The target was an ArsR-type helix-turn-helix domain protein from a Thermoprotei archaeon. The site lay across helices, short strands and the loops connecting them, and the binder was a 116-residue nanobody, numbered sequentially rather than by an antibody scheme.

Target sequence: MEMLEWSLLTRPCFWKIIRVLVRENEVNISHLLHATGLNYTVLRKCLRDMENAGIVKVYRIARLRVVVLNWRHYTIPALYDLVKAIDGRLKVSESGSEGEEGSLFRQV

Starting nanobody: QVQLVESGGGLVQPGGRLRLSCAASGFTSIPNSYQWYRQSPGTERELVAAIGRKLGITDYGDSVKGRFTISRDNAKTTVYLEMNSLKPEDTATYYCSAPLGFTRYWGRGTQVTVSS

At the start, the nanobody's CDR2 ran along target Glu26, CDR3 lay against the helix bearing target Tyr80 and Lys84, and target Trp71 sat between them. Every structure and outcome here is a computed view of the interface, not a laboratory result. Each candidate was compared with its parent, the best design up to that point.

## Candidate 1

G52Y, K54R and I57R all changed CDR2. Binder Gly52 had grazed target Asn25 and Glu26. Lys54 and Ile57 had hydrogen-bonded to target Glu26 through their backbones, with Ile57 also against target Tyr59, Ile61 and Val66.

With these mutations, recognition of the target was predicted to deteriorate, and the parent stayed. No reliable bound structure emerged, so the cause was unclear.

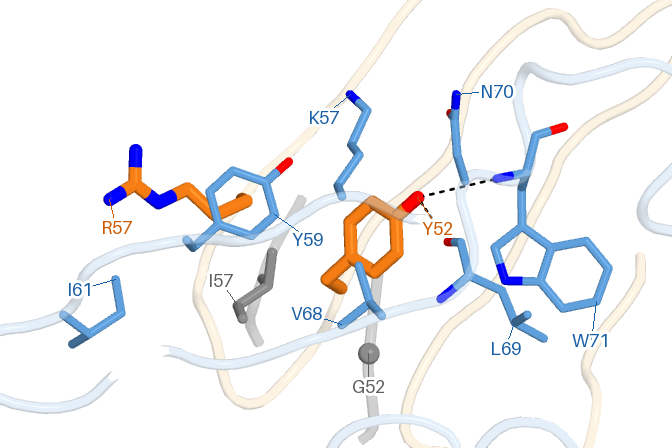
I57R and G52Y near target Tyr59, Val68 and Trp71, with old side chains gray, new ones orange and target residues blue. These views use one predicted model apiece and draw its polar contacts as dashes; only those that persist from model to model count as bonds in the text.

## Candidate 2

N32A and K54M removed polar side chains. Binder Asn32 had hydrogen-bonded to the backbone of target Arg23 and touched Glu24, while Lys54 had rested on target Glu26.

On a quick pass, the pair seemed to hurt predicted binding badly. The complex was unresolved, but losing an amide and a positive charge beside an acidic loop was a plausible cost.

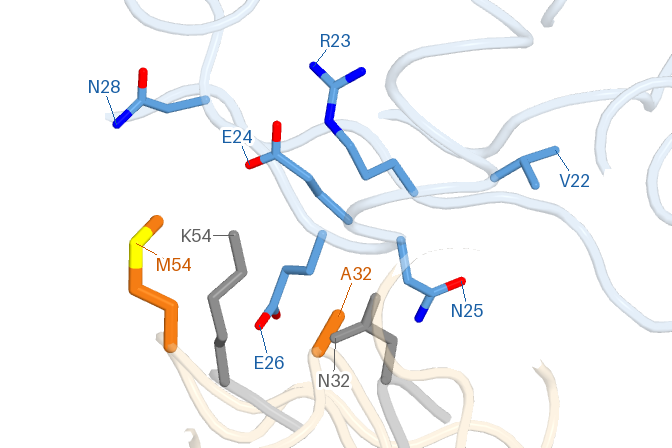
N32A and K54M beside target Arg23, Glu24 and Glu26.

## Candidate 3

This one combined D59E, F102Y and Y105M. Binder Asp59 had formed a salt bridge with target Lys57 and touched Arg72, Phe102 had lain on target Gly88, and Tyr105 had no consistent partner.

Predicted affinity, with the parent as reference, was roughly maintained, and the parent was kept. Glu59 traded the salt bridge for a hydrogen bond to target Trp71's backbone, Tyr102 still covered Gly88, and Met105 stayed clear. Binder Asn32 gained a bond to target Val22's backbone. The gains may have offset the loss.

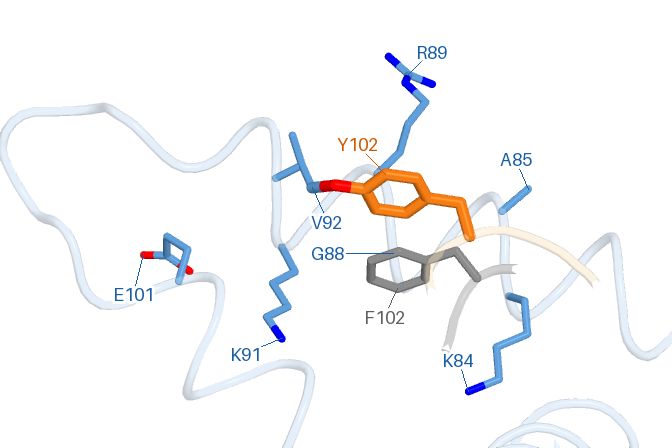
F102Y near target Lys84, Gly88 and Arg89.

## Candidate 4

N32R, K54N and F102Y altered the binder residues that had met target Arg23 and Glu24, Glu26, and Gly88, respectively.

Computed affinity turned out much lower, with no dependable placement. Since Tyr102 had been tolerated in candidate 3, suspicion fell on positions 32 and 54.

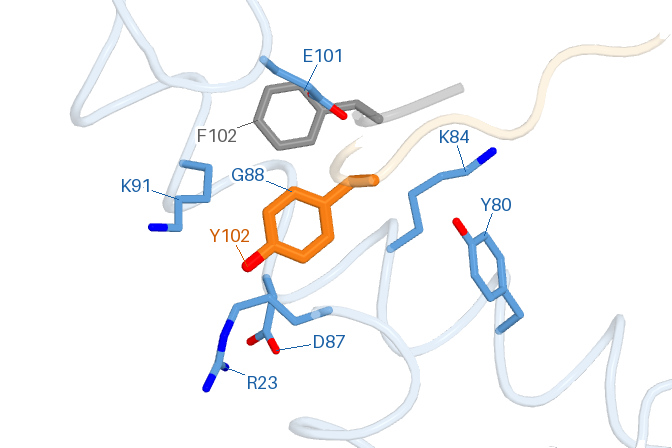
F102Y near target Lys84, Asp87 and Gly88.

## Candidate 5

Next came L55K, D59W and G101Y. Binder Leu55 had touched target Glu26 and Val66, Asp59 had paired with target Lys57, and Gly101's backbone had bonded to target Lys84.

This variant's modelled binding was far weaker than the parent's, and its position uncertain. Tryptophan could not keep the salt bridge, and lysine probably suited the nonpolar Val66 poorly.

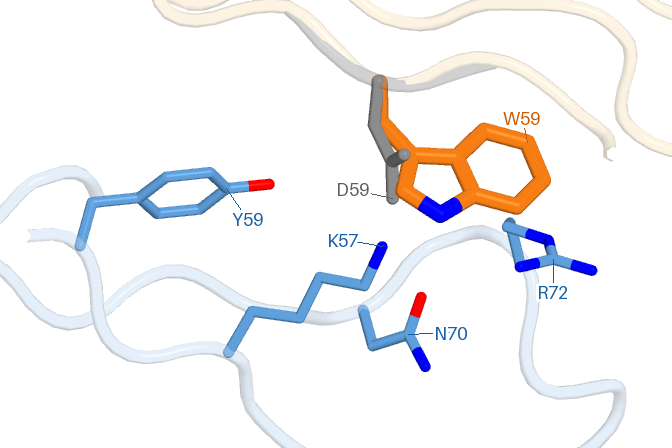
D59W, laid onto the parent's pose, near target Lys57 and Arg72.

## Candidate 6

N32G removed the binder amide that had bonded to target Arg23, I57L reshaped the side chain against target Tyr59, Ile61 and Val66, and T103R changed a residue with no regular contact.

As for the consequences, predicted binding worsened sharply. Without a credible complex, the conservative leucine swap could not be judged apart from its companions.

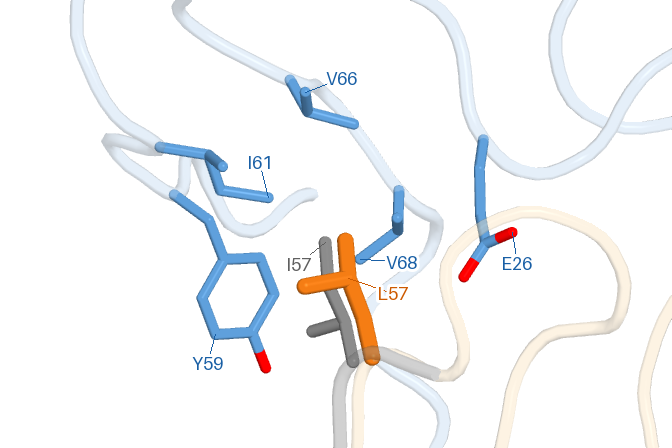
I57L near target Tyr59, Ile61 and Val66.

## Candidate 7

Q35R and G52L enlarged binder Gln35, which had leaned on target Trp71, and Gly52, which had skimmed target Asn25 and Glu26.

Given both, recognition was expected to deteriorate severely. No convincing arrangement appeared; arginine may have fitted poorly beside the Trp71 ring.

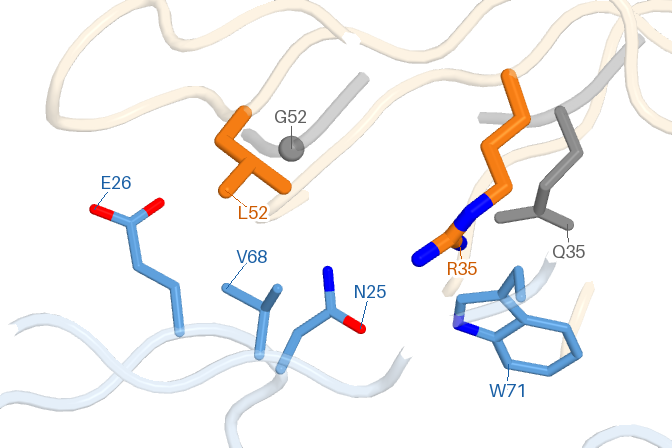
Q35R and G52L near target Glu26, Val68 and Trp71.

## Candidate 8

Q35F, G52E and I57H revisited binder Gln35 at target Trp71, Gly52 near target Glu26, and Ile57 on target Tyr59, Ile61 and Val66.

At a glance, the set seemed very harmful to computed binding. The geometry was unsettled, though Glu52 could have been repelled by target Glu26.

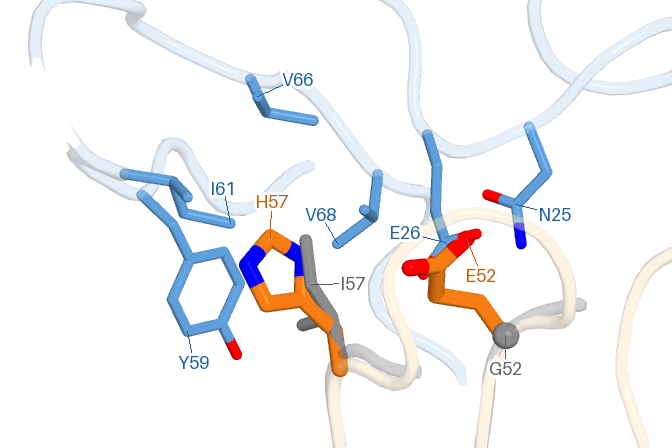
I57H and G52E, laid onto the parent's pose, near target Glu26, Tyr59 and Ile61.

## Candidate 9

N32P, L55P and F102Y replaced the binder residues that had contacted target Arg23 and Glu24, Glu26 and Val66, and Gly88, respectively.

Relative to the parent, predicted affinity decreased, and no trustworthy complex formed. Proline lacks a backbone NH and restricts loop shape, which may have disturbed CDR2's bonding to Glu26.

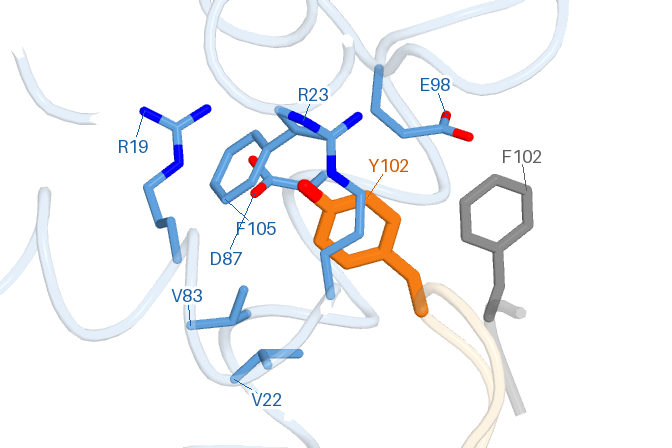
F102Y near target Arg23, Val83 and Asp87.

## Candidate 10

The mutations were K54D, I57S and P99M. Binder Lys54 and Ile57 had both lain against target Glu26, and Pro99 against target Trp71 and Tyr80.

Modelled affinity came out far lower. The nanobody found no clear seat, possibly because aspartate brought negative charge to Glu26 while serine left target Tyr59, Ile61 and Val66 uncovered.

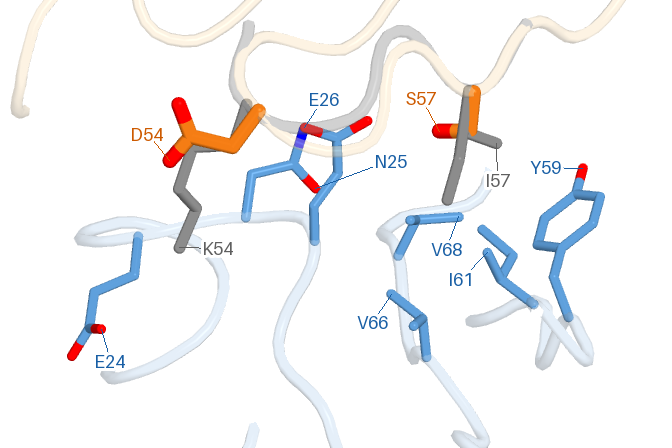
I57S and K54D, laid onto the parent's pose, near target Glu26, Tyr59 and Val66.

## Candidate 11

S33E, L55V and P99T touched all three CDRs. Binder Ser33 had only brushed target Asn25 and Trp71, Leu55 had met target Glu26 and Val66, and Pro99 had met target Trp71 and Tyr80.

This variant's predicted binding was stronger, and it became the parent. The nanobody repositioned, and the longer Glu33 hydrogen-bonded to target Asn25 and reached Trp71 and Tyr80. Val55 kept its backbone bond to Glu26 but left Val66, while Thr99 stayed on Tyr80 and bonded to target Asp81.

Binder Arg53 gained hydrogen bonds to Tyr80 and the backbones of target Val22 and Arg23, whereas binder Asn32 lost Arg23 and Asp59 lost Arg72. The richer polar network probably helped, though no mutation was isolated.

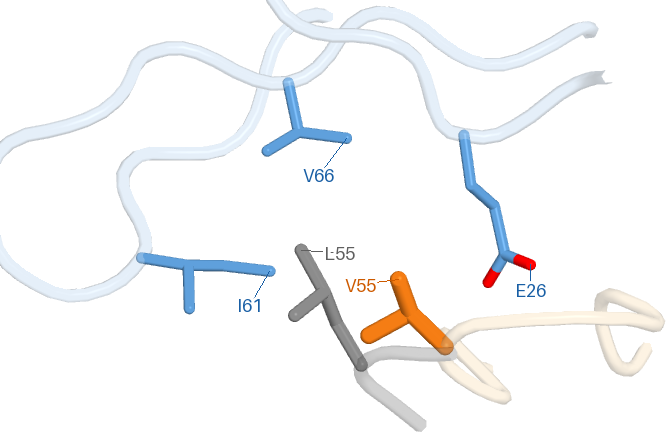
L55V near target Glu26, Ile61 and Val66.

## Candidate 12

N32G, F102L and R104N went onto the new parent. Binder Asn32 now lacked a stable partner, Phe102 had covered target Gly88, and Arg104 had touched target Trp71 and Pro77 while forming a salt bridge with Asp81.

The computed consequence was much worse binding, with no firm placement. The smaller CDR3 side chains may have covered too little of the helix.

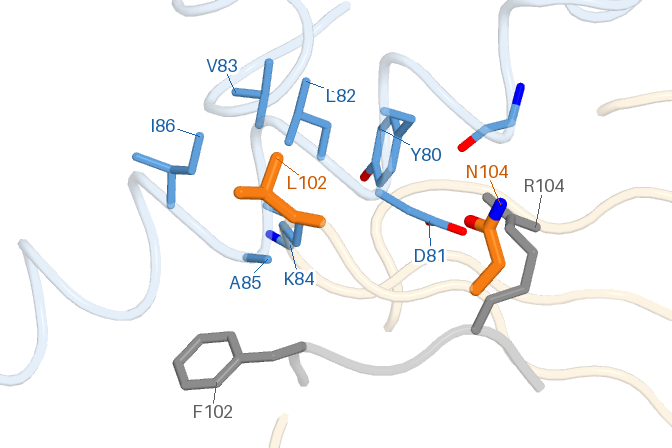
F102L and R104N, laid onto the parent's pose, near target Pro77, Tyr80, Asp81 and Lys84.

## Candidate 13

G52Y and K54R returned as a pair. Binder Gly52 had grazed target Glu26, and Lys54 had bonded to the backbones of target Glu24 and Asn25 as well as to Glu26.

With both in place, recognition was predicted to deteriorate greatly. No reliable structure explained why, although arginine might not have reproduced lysine's bonds in this arrangement.

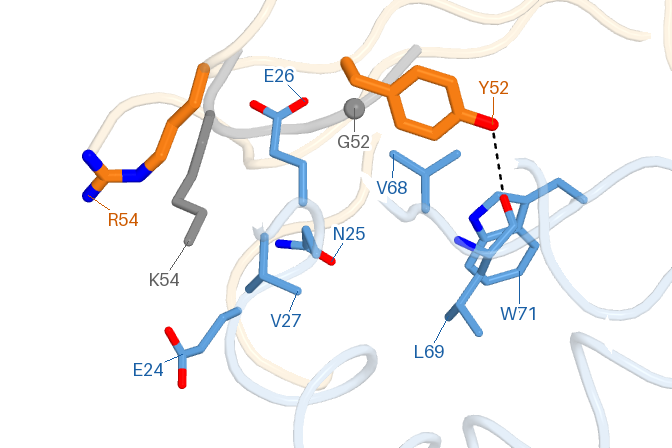
K54R and G52Y near target Glu24, Asn25, Glu26 and Trp71.

## Candidate 14

V55H, T58Y and G101R all added bulk. Binder Val55 had sat on target Glu26, while Thr58 and Gly101 had lightly touched target Tyr59 and Lys84, respectively.

In short, the trio seemed to hurt modelled binding heavily. The complex was poorly defined, but crowding, or repulsion between Arg101 and target Lys84, could have contributed.

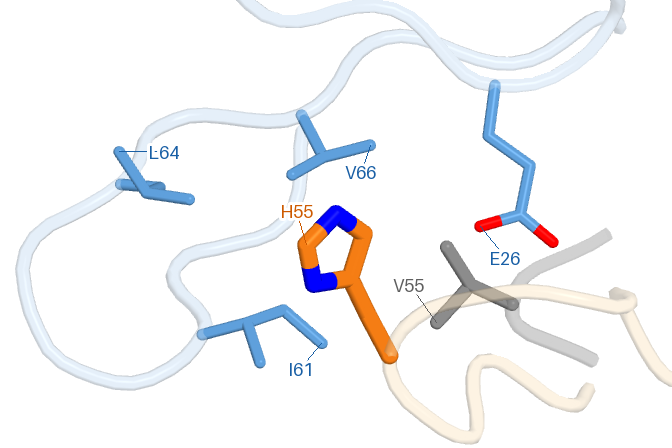
V55H near target Glu26, Ile61 and Val66.

## Candidate 15

Here K54R and I57R joined R104L. Binder Lys54 had bonded along target Glu24 to Glu26, and Ile57 had contacted target Glu26, Tyr59, Ile61, Val66 and Val68. Arg104 had touched target Trp71 and Pro77 and paired with Asp81.

Against the parent, predicted affinity increased greatly, and all three mutations were carried forward. In a rearranged complex, Arg54 and Arg57 both formed salt bridges with target Glu26, and Arg57 still touched Tyr59. Leu104 gave up Asp81 and nestled against target Trp71, Pro77 and Tyr80. Binder Asn32 took over the bond to target Asn25, while Glu33 left Asn25 and Tyr80 and bonded to Trp71.

The likely gain came from matching positive charge to an acid and leucine to a patch of rings, though the shares could not be separated.

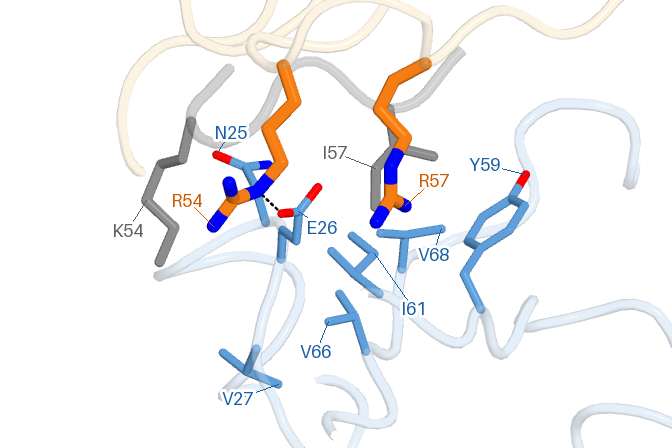
I57R and K54R near target Glu26, Tyr59 and Val66.

## Candidate 16

N32R, G101T and L104P came next. Binder Asn32 had bonded to target Asn25, Gly101's backbone to target Tyr80, and Leu104 had rested on target Trp71, Pro77 and Tyr80.

Expected affinity turned out much lower, without a dependable structure. Threonine and proline both restrict the backbone, and may have bent CDR3 away from the ring patch.

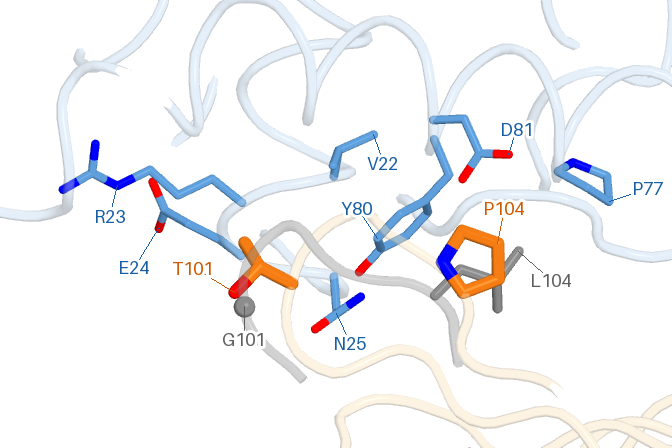
L104P and G101T, laid onto the parent's pose, near target Pro77, Tyr80 and Asp81.

## Candidate 17

G52Y and L100Q changed two binder residues that had no persistent target contact in this parent.

The variant's computed binding was stronger than the parent's, and it took over. Tyr52 lay against target Glu26, Val68 and Trp71 and hydrogen-bonded to the backbones of Leu69 and Trp71, while Gln100 made no lasting contact. The nanobody moved again, losing both arginine salt bridges to Glu26. Binder Glu33 came against Asn25 and close to the like-charged Glu26.

Tyrosine was the likelier contributor, its ring filling space and its hydroxyl reaching the backbone. Its presence in candidates 1 and 13 suggested that any benefit depended on the surrounding residues.

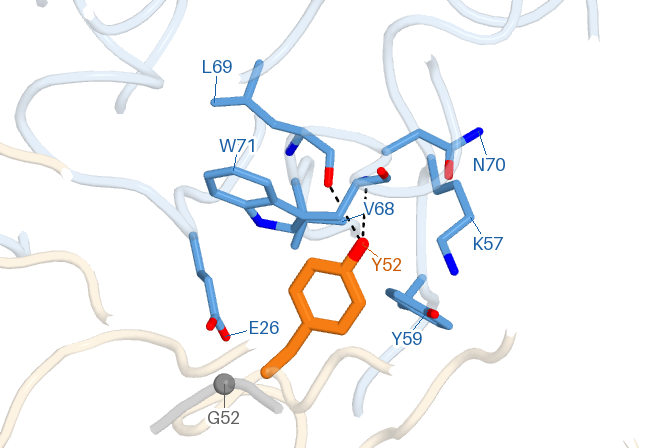
G52Y near target Glu26, Val68, Leu69 and Trp71.

## Candidate 18

Y52P, R54Y and D59S reworked CDR2. Binder Tyr52 had bonded to target Leu69 and Trp71, Arg54 had met target Glu26 and the target's own Leu104, and Asp59 had paired with target Lys57 and touched Arg72.

Predicted binding worsened markedly as a result. No clear complex remained, plausibly because the tyrosine's bonds and the salt bridge were removed together.

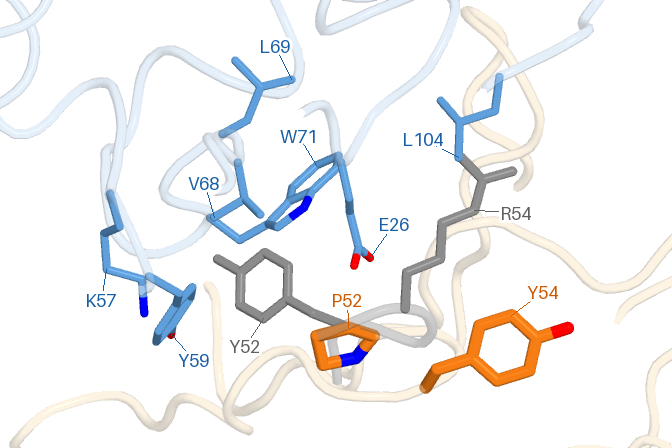
R54Y and Y52P, laid onto the parent's pose, near target Glu26, Trp71 and Leu104.

## Candidate 19

A50G and Y52T shrank binder Ala50, which had touched target Trp71, and Tyr52, which had spanned target Glu26, Val68, Leu69 and Trp71.

With this pair, recognition was expected to deteriorate steeply, and the parent stayed. Gly50 lost Trp71, and Thr52 reached only Glu26, forming a hydrogen bond there. As the nanobody slid, its Arg53 and Arg54 lost their backbone bonds to Glu26, and Glu33 also left that residue. Uncovering Trp71 probably loosened the whole loop.

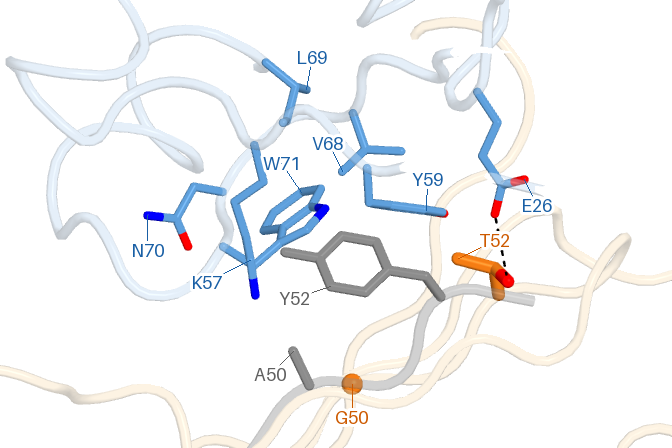
Y52T and A50G near target Glu26, Val68 and Trp71.

## What the predictions favored

The best design was candidate 17, carrying S33E, G52Y, K54R, L55V, I57R, P99T, L100Q and R104L. Its modelled interface was confident, and its predicted binding far better than the start's.

Final nanobody: QVQLVESGGGLVQPGGRLRLSCAASGFTSIPNEYQWYRQSPGTERELVAAIYRRVGRTDYGDSVKGRFTISRDNAKTTVYLEMNSLKPEDTATYYCSATQGFTLYWGRGTQVTVSS

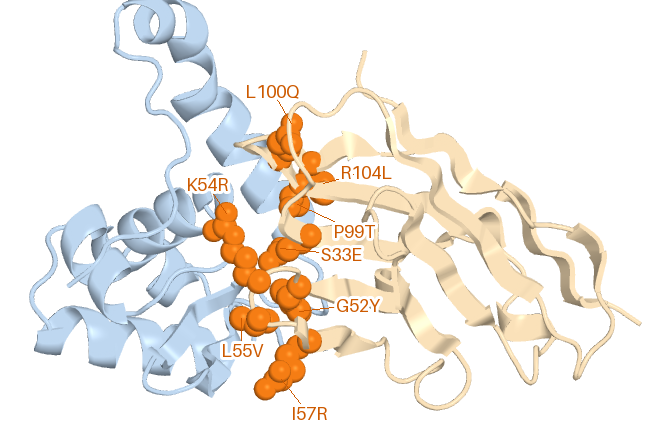
The whole final complex, with the target pale blue, the binder pale orange and side chains differing from the start as orange spheres.

The predictions favored enclosing target Trp71, using binder Gln35, Leu47, Ala50, Tyr52, Thr99 and Leu104. In the later setting, position 52 suited an aromatic ring with a hydroxyl, and 104 a nonpolar side chain that also reached target Pro77 and Tyr80.

Target Glu26 was held by backbone hydrogen bonds from binder positions 53 to 55. Arginines at 54 and 57 accompanied the largest gain, although their salt bridges did not persist. Binder Val55 covered target Tyr59, Ile61 and Val66. At the edges, the models kept acidic Asp59 and Asp62 opposite target Lys57 and Arg72, Asn32's amide at target Asn25, and an aromatic residue at 102 over target Gly88.

The predictions disfavored candidates that replaced binder Asn32 or Gln35, enlarged Gly101, introduced prolines into the loops, put acids at 52 or 54, or stripped contacts from target Trp71. Those mutations always came in combinations, so each is a caution rather than a rule.